# Shaping a minibinder against 5-formyltetrahydrofolate cyclo-ligase

The starting design was a 65-residue, largely helical minibinder set against 5-formyltetrahydrofolate cyclo-ligase from Melissococcus plutonius. Every structure and every verdict on binding here came from computation, not experiment.

Target sequence: MKKDELCILGLENLKRLRQHPTIKATKEAAIYSAFFASDYWREAQIIGAIRPLPFEFNMTRLFEEAFKVRKIIALPKVMREKQLIFHEVVSDSAFEKNSLGIEEPKSSNLWIPKEKLDLIIVPGIIFNLSGFRIGFGGGYYDRFLKNYSGKTCSFVFNEQIFENWQPEIFDQPVQKLFIDKLGGKNE

Starting design: MFFFESSEEDDERLFSLLKALIKYPSGNMSLSELKKVFKENRDLEEFYKRMLYAFGQEDLIDEII

A model of the two together, with the target as the first chain:
Amino acid sequence: MKKDELCILGLENLKRLRQHPTIKATKEAAIYSAFFASDYWREAQIIGAIRPLPFEFNMTRLFEEAFKVRKIIALPKVMREKQLIFHEVVSDSAFEKNSLGIEEPKSSNLWIPKEKLDLIIVPGIIFNLSGFRIGFGGGYYDRFLKNYSGKTCSFVFNEQIFENWQPEIFDQPVQKLFIDKLGGKNE
Amino acid sequence: MFFFESSEEDDERLFSLLKALIKYPSGNMSLSELKKVFKENRDLEEFYKRMLYAFGQEDLIDEII
């Protein structure tokens, strides 16, 4: 099956999961339980995260727990030549609209250099078990991660796992996938 | 709020926009077809602009809008 077809199947799975919010929340709780028990959470002080779309993994609990223990959350801003930079954000008021009307972190927010990010949570539509992914800025993250020496992980629903595809030669895998248990499919 | 919000009634349209953004770069959708999908969903402007950014297609915003 072609990569775009697999990606559409993964997107359809995410759409279905969003239509069953109790099941989605149960899967998210399992992923968070594993993440908060991990050295990825324990050792990170400055975390690069994402501003998710409604059908993506719900990041609310991550932000709440990070703020509670005074870890820093940084969110990406797209720059020229498809580069990302990360800015610390502390509230929704930390955003502004650019000349195209798109909300991005304010330029006045504290800029976080790449080498200061202890952990980056990387988005995707589909993943394989080797940690490669497709979708949602994968090219931006693959470029950004090329010279990044910190830790990487992703929060992944089992419905996003597809093995029958090959990554491109320059793609960068994430180091850890936090995946919900397969037993959740009977809920 | 750090997150996009949408109603469930808008979900089908949001997924149509996302499918278009997968198909266009892979050559399975023409630019004309892409413009039609976004034109039919202009009331979701905030979402489709953010989607165009997420897929590295920000140059299309002026052509589609």
């Amino acid at each position: 099956m072609k990569k775009d077809e697999l990606c559409i199947l993964g997107l359809e799975n995410l759409k279905r999961l969003r239509q069953h919010p109790t099941i989605k929340a149960t899967k998210e709780a399992a992923i968070y339980s594993a993440f908060f028990a991990s050295d990825y959470w324990r050792e990170a002080q400055i975390i690069g995260a994402i501003r998710p779309l409604p059908f993506e993994f719900n990041m609310t609990r991550l932000f709440e727990e990070a703020f509670k223990v005074r870890k820093i959350i940084a969110l990406p801003k797209v720059m020229r030549e498809k580069q990302l930079i990360f800015h610390e954000v502390v509230s929704d008021s930390a955003f502004e609209k650019n000349s195209l009307g798109i909300e991005e972190p304010k330029s006045s927010n504290l800029w976080i250099p790449k080498e200061k990010l202890d952990l980056i949570i990387v988005p995707g539509i589909i993943f394989n078990l080797s940690g490669f992914r497709i979708g949602f800025g994968g090219g931006y993250y693959d470029r950004f991660l090329k010279n990044y020496s910190g830790k990487t992980c992703s929060f992944v629903f089992n419905e996003q796992i597809f093995e029958n595809w090959q990554p491109e030669i320059f793609d960068q895998p994430v180091q850890k996938l936090f995946i919900d248990k397969l037993g959740g499919k009977n809920e | 709020m750090f997150f996009f919000e949408s109603s469930e009634e808008d979900d089908e349209r949001l997924f149509s926009l996302l499918k278009a953004l997968i198909k266009y770069p892979s050559g399975n959708m023409s630019l004309s077809e892409l413009k039609k999908v976004f034109k039919e969903n202009r009331d979701l402007e905030e979402f489709y602009k953010r989607m165009l950014y997420a897929f590295g297609q920000e140059d299309l915003i002026d052509e589609i809008i």

The binder's helix 1 laid F15, L18 and I22 across a patch that included target I8, L11 and F55, with salt bridges to target E12, K15 and R18 alongside. Its N-terminal loop placed F3 against target P52, M59, T60 and F63. Helix 3 met the target around R51, I102 and F136, and helix 4 reached target Y140.

## 1. F4Y/F55W

The first mutant, F4Y/F55W, ranked about the same as the start and was set aside. In helix 3, the larger tryptophan kept target F136 and added L53, while the tyrosine in the N-terminal loop lost target L53 and kept P54. Contact may simply have been redistributed.

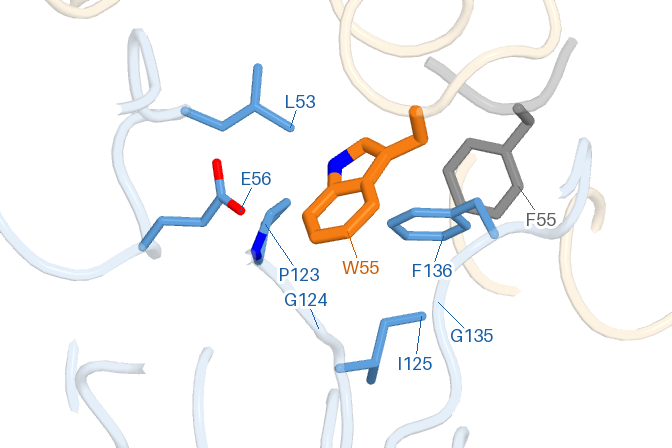
F55W near target L53 and F136, with the old side chain gray, the new one orange and target residues blue. Dashes in these pictures mark polar contacts in a single prediction; the text follows the consensus of the predictions, so the two can differ.

## 2. M1S/L21V/N28K

M1S/L21V/N28K ranked better and became the best design so far. After helix 1, binder N28 had hydrogen-bonded to target D4; lysine formed salt bridges with both D4 and E5. Binder S1 made a backbone hydrogen bond to target R51, and position 21 had no steady target contact before or after. Matching the acidic patch was a plausible cause, though no swap was tested alone.

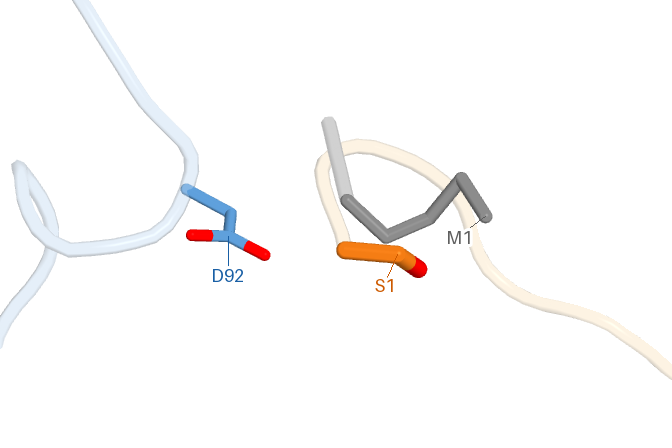
M1S beside target D92.

## 3. F15P/K23Q

F15P/K23Q ranked far worse and was dropped. In helix 1, F15 had covered target L11, L14, K15 and F55, and K23 had touched target I8. The mutant could not be placed reliably. Proline removes the aromatic ring and interrupts helical hydrogen bonding, making it the likelier culprit.

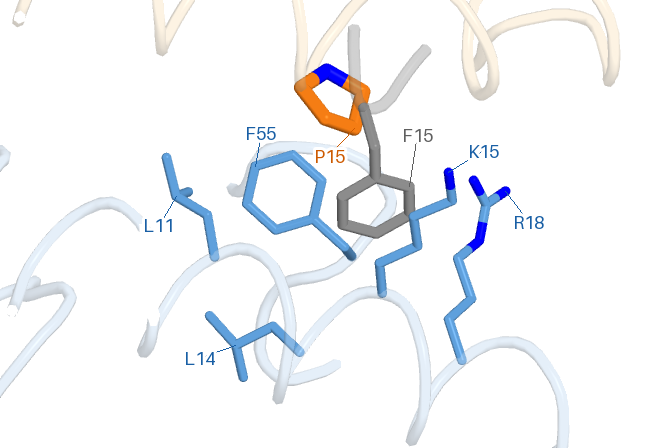
F15P among target L11, L14, K15 and F55.

## 4. S6D/F15K/F55Y

With S6D/F15K/F55Y, the design ranked far worse than the best so far, and no dependable binding arrangement emerged. Binder S6 had hydrogen-bonded to target R18, and binder F55 had rested on target I125 and F136. Putting a charge against the largely nonpolar patch beneath binder position 15 probably hurt, but the other swaps may have contributed.

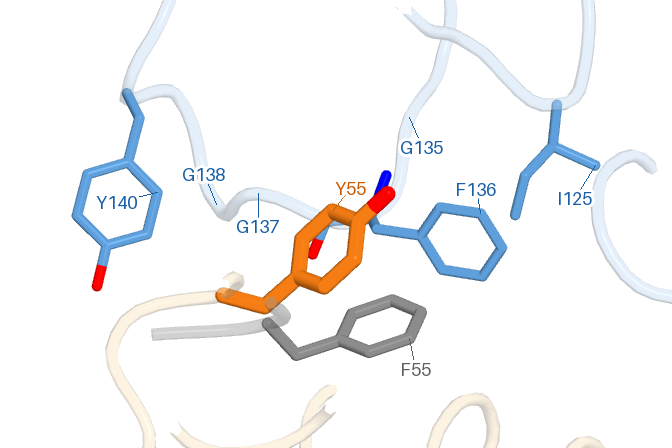
F55Y laid onto the earlier design's pose, near target I125 and F136.

## 5. L18P/Y53K

The mutant L18P/Y53K also ranked far worse and was discarded, its position on the target uncertain. Binder L18 had touched target L11 and F55, while Y53 in helix 3 had lain against target V78 and I102 and hydrogen-bonded to E104. A distorted helix 1, lost aromatic packing or both could have been responsible.

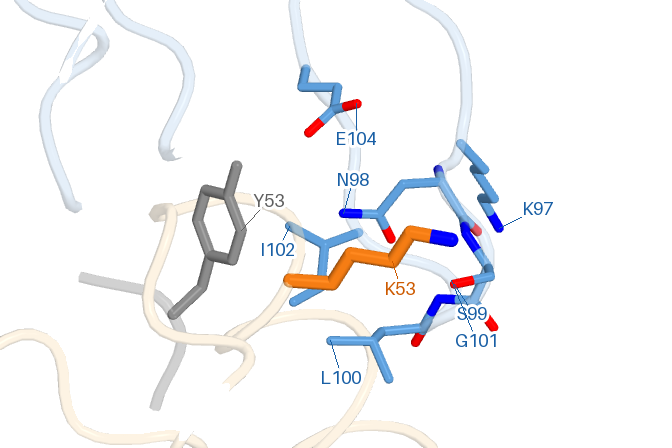
Y53K laid onto the earlier design's pose, near target L100, I102 and E104.

## 6. R50Y/A54R

R50Y/A54R ranked better, and both helix 3 swaps were carried forward. Binder R50 had sat close to the similarly charged target R51; tyrosine instead lay against R51 and L53 and hydrogen-bonded to the R51 backbone. Binder R54 kept alanine's contact with target F136, adding a salt bridge to E56 and its own bond to the R51 backbone. Together, the swaps apparently moved a positive charge to a more suitable spot.

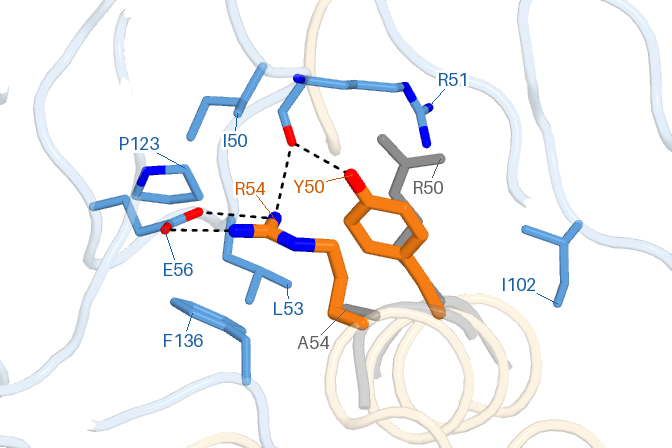
R50Y and A54R with target R51, L53, E56 and F136.

## 7. F4H/R54L

The swaps F4H/R54L ranked worse and were not kept. Binder F4 had leaned on target R51 and P54, which histidine only grazed. Binder L54 made backbone hydrogen bonds with target G137 and G138 but lost arginine's links to E56 and R51. This suggested that the site preferred a charged partner, although the looser loop may also have mattered.

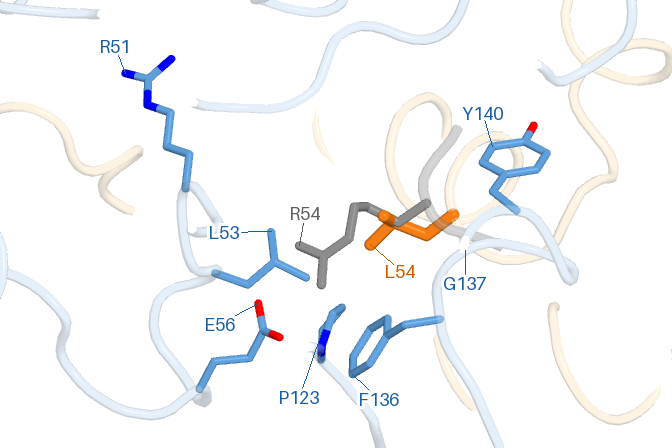
R54L near target R51, E56, F136 and G137.

## 8. I22V/F47V

I22V/F47V ranked better and took over as the best design so far. In helix 1, V22 retained target D4, C7 and I8 but lost L11. In helix 3, V47 only brushed target L53 and P54, where phenylalanine had packed. These reduced contacts did not explain the gain.

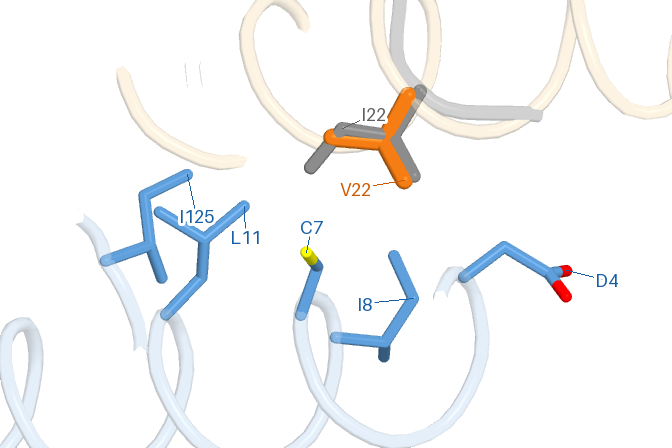
I22V beside target D4, C7, I8 and L11.

## 9. E12D/K19R

E12D/K19R left the ranking essentially unchanged and was not adopted. Both helix 1 swaps preserved charge: binder D12 still paired with target K15, and binder R19 with target E12, although it also approached the positive target K15. Charge seemed to matter more here than side-chain length.

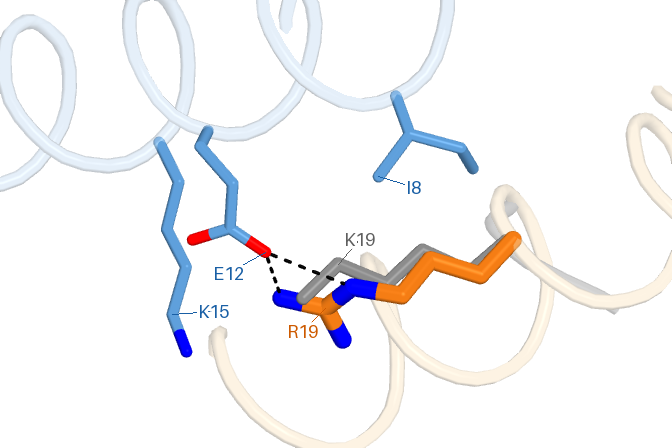
K19R with target I8, E12 and K15.

## 10. F55Y/G56K

F55Y/G56K ranked worse, so the best design so far stood. Binder Y55 kept target F136 but exchanged I125 for G135. In the following loop, lysine touched target G139 and Y140 but lost glycine's backbone hydrogen bond to K82. Binder R54 also lost its bond to the target R51 backbone. The turn may have needed glycine's flexibility, though the tyrosine could have shared the blame.

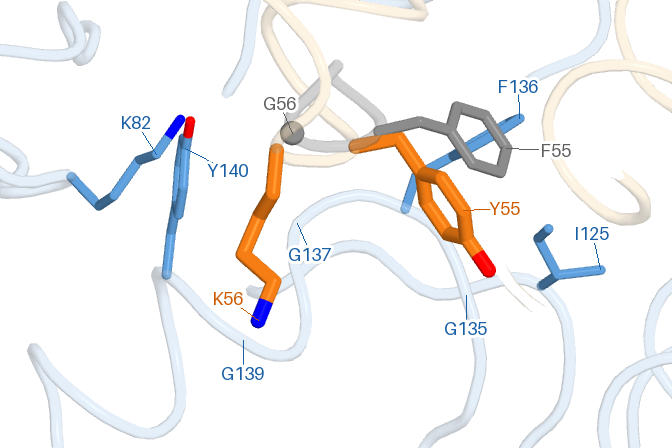
F55Y and G56K near target K82, I125, F136 and Y140.

## 11. S6F/E8R/F55G

S6F/E8R/F55G ranked level with the best design so far and was left behind. Binder position 6 lost its hydrogen bond to target R18, while R8 in helix 1 bonded to that residue's backbone and touched target P21. Binder G55 gave up packing against target I125 and F136 for a backbone hydrogen bond with G138. Gains and losses may have cancelled.

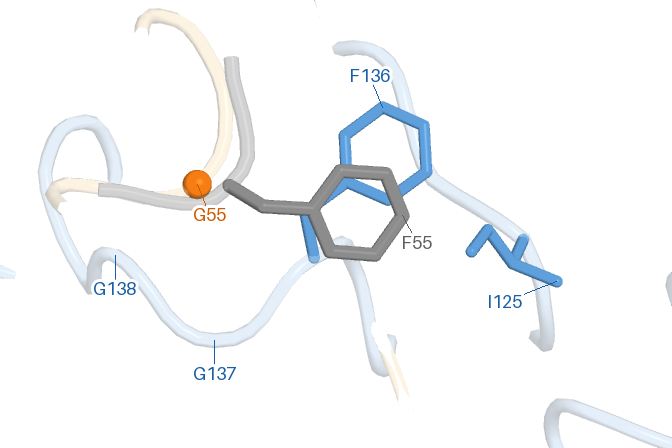
F55G beside target I125, F136 and G138.

## 12. F55N/D62K

The ranking held steady with F55N/D62K, and neither swap was retained. Binder N55 kept target F136 and lost I125, while K62 in helix 4 settled against target L100, which aspartate had scarcely reached. An aromatic ring at binder position 55 again appeared dispensable.

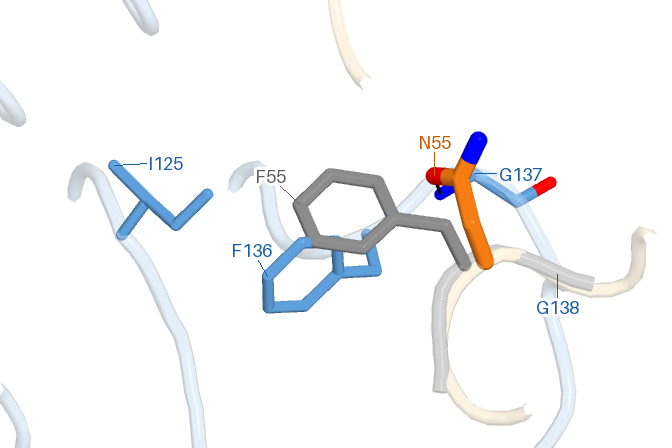
F55N near target I125 and F136.

## 13. F15Y/S26A/E58R

F15Y/S26A/E58R ranked about the same and was set aside. Binder Y15 kept target L11, K15 and F55, trading L14 and R18 for E12. Binder A26 lost serine's hydrogen bond to target D4. In helix 4, R58 replaced links to target K82 and Y140 with L100 packing and a bond to the V78 backbone, which may have offset the losses.

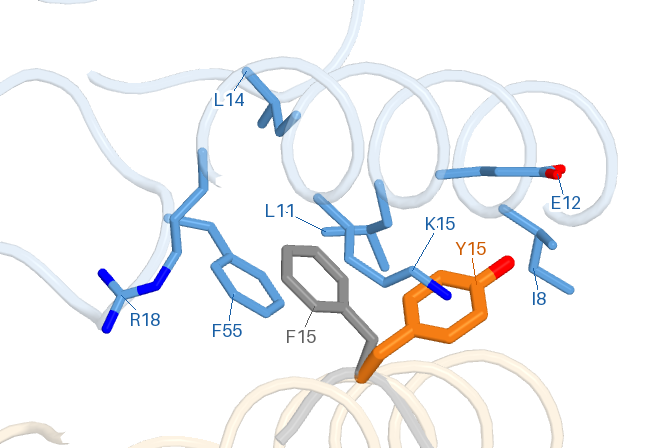
F15Y among target L11, E12, K15 and F55.

## 14. F15D/V47I

The mutant F15D/V47I ranked worse and was dropped. Binder D15 gained a salt bridge with target K15 but lost L11, L14, R18 and F55. Binder I47 made firmer contact with target P54 than valine had. The new charge pair probably could not repay the lost nonpolar packing.

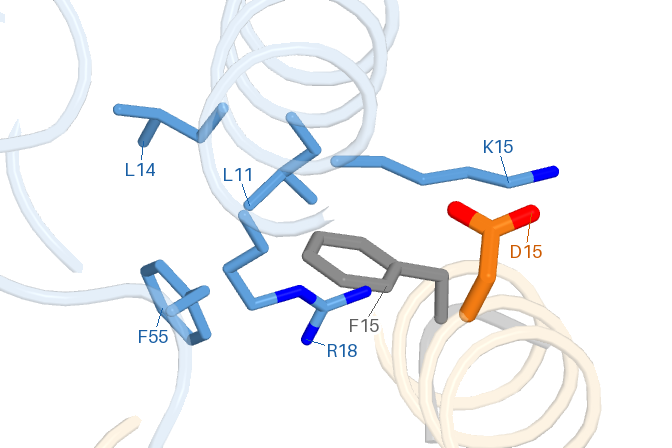
F15D facing target L11, L14, K15 and F55.

## 15. K49Y/E58W/I61Y

Introducing K49Y/E58W/I61Y made the design rank worse, and none was kept. In helix 3, Y49 rested on target I102, which lysine had only skimmed. In helix 4, W58 touched target L100 but lost glutamate's bonds to K82 and Y140, and Y61 lost target I102. Aromatic bulk seemed a poor substitute for the earlier polar and aliphatic contacts.

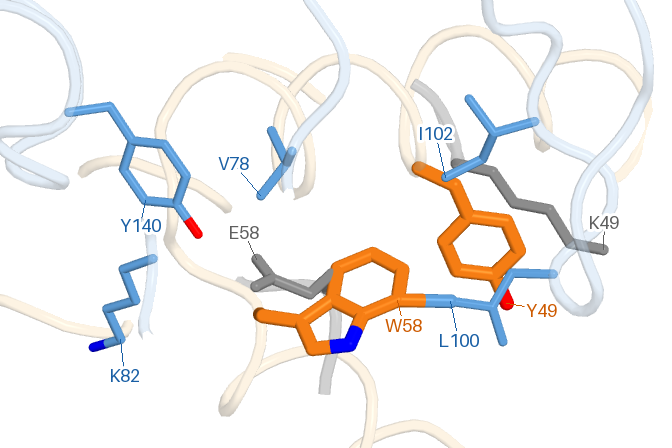
K49Y and E58W with target K82, L100, I102 and Y140.

## 16. S6V/F15Y

S6V/F15Y ranked on a par with the best design so far and did not replace it. In the N-terminal loop, V6 kept target P54 but lost serine's hydrogen bond to R18. Binder Y15 lost target L14, R18 and F55 and hydrogen-bonded to target E12, whose salt bridge with binder K19 disappeared. The new bond may only have compensated for what was lost.

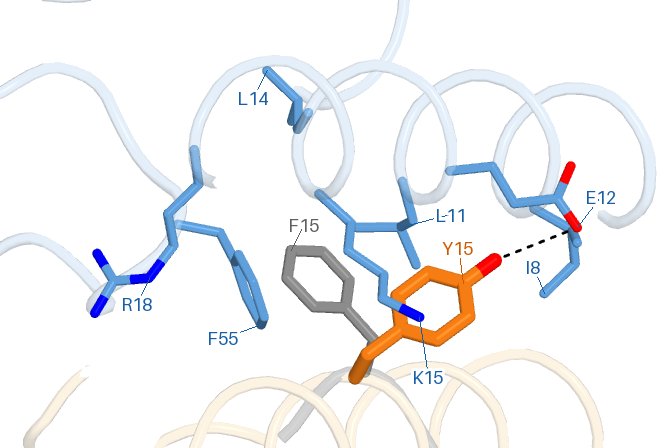
F15Y near target L11, E12 and K15.

## 17. S6V/F15L

S6V/F15L ranked better and was carried forward. Binder V6 again touched target P54. Binder L15 kept phenylalanine's contacts with target L11, K15 and F55, exchanging L14 and R18 for E12. Because the preceding mutant also carried V6, the comparison favored leucine over tyrosine at position 15, perhaps because a compact nonpolar side chain let helix 1 sit more snugly.

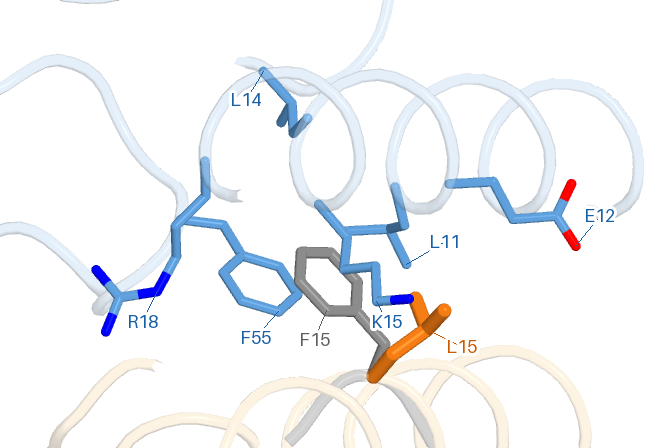
F15L among target L11, E12, K15 and F55.

## 18. F2L/D62P

F2L/D62P made no clear difference to the ranking and was not adopted. In the N-terminal loop, L2 kept target F63, F95 and a backbone hydrogen bond to D92, but lost packing that included F67, L75 and V89. In helix 4, P62 rested against target L100. The contacts did not explain why the loss cost so little.

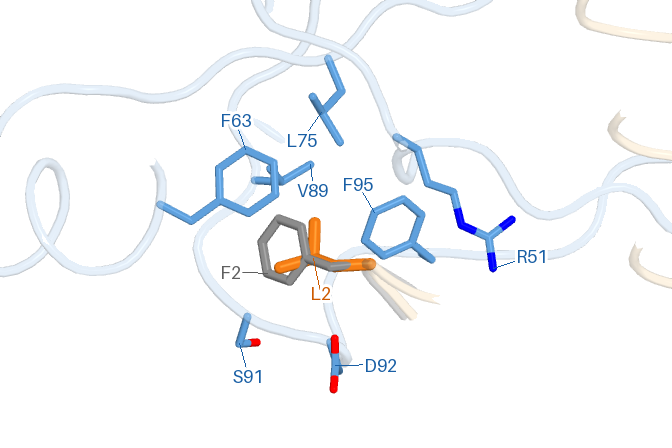
F2L with target F63, L75, V89, D92 and F95.

## The final design

The best design overall was mutant 17, which combined M1S/S6V/F15L/L21V/I22V/N28K/F47V/R50Y/A54R. It ranked far better than the start, and its interface was predicted with confidence.

Final sequence: SFFFEVSEEDDERLLSLLKAVVKYPSGKMSLSELKKVFKENRDLEEVYKYMLYRFGQEDLIDEII

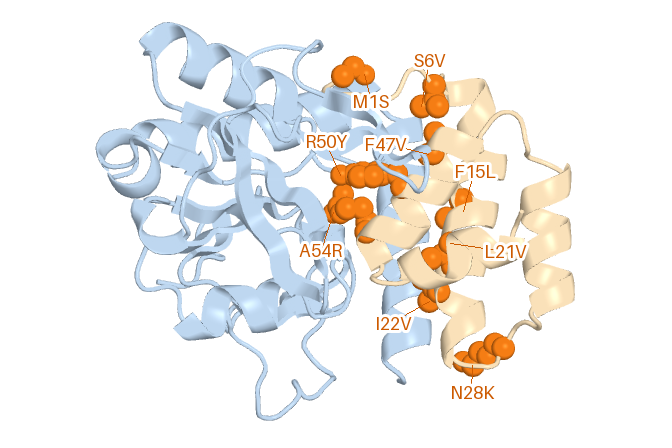
The whole final complex, with the target pale blue, the binder pale orange and side chains that differ from the start as orange spheres.

## What this target wants from a binder

The predictions favored an unbroken helix 1 with moderately sized nonpolar side chains, L15, L18 and V22, over the patch around target I8, L11 and F55. Complementary charges bordered it: binder D11, E12 and K19 paired with target R18, K15 and E12, and binder K28 with target D4 and E5.

On helix 3, they favored Y50 together with R54, placing a neutral ring beside target R51 and a positive charge at target E56. Binder F2 and F3 supplied nonpolar packing around target F63, binder Y53 covered target V78 and I102, and binder G56 and E58 engaged target K82. Binder position 55 tolerated side chains of very different sizes.

The predictions argued against proline in helix 1, charge at binder position 15, leucine in place of R54, the F55Y/G56K pair, and simultaneous aromatic swaps at binder positions 49, 58 and 61. Each was tested alongside other swaps, so the warnings applied most firmly to the combinations tried.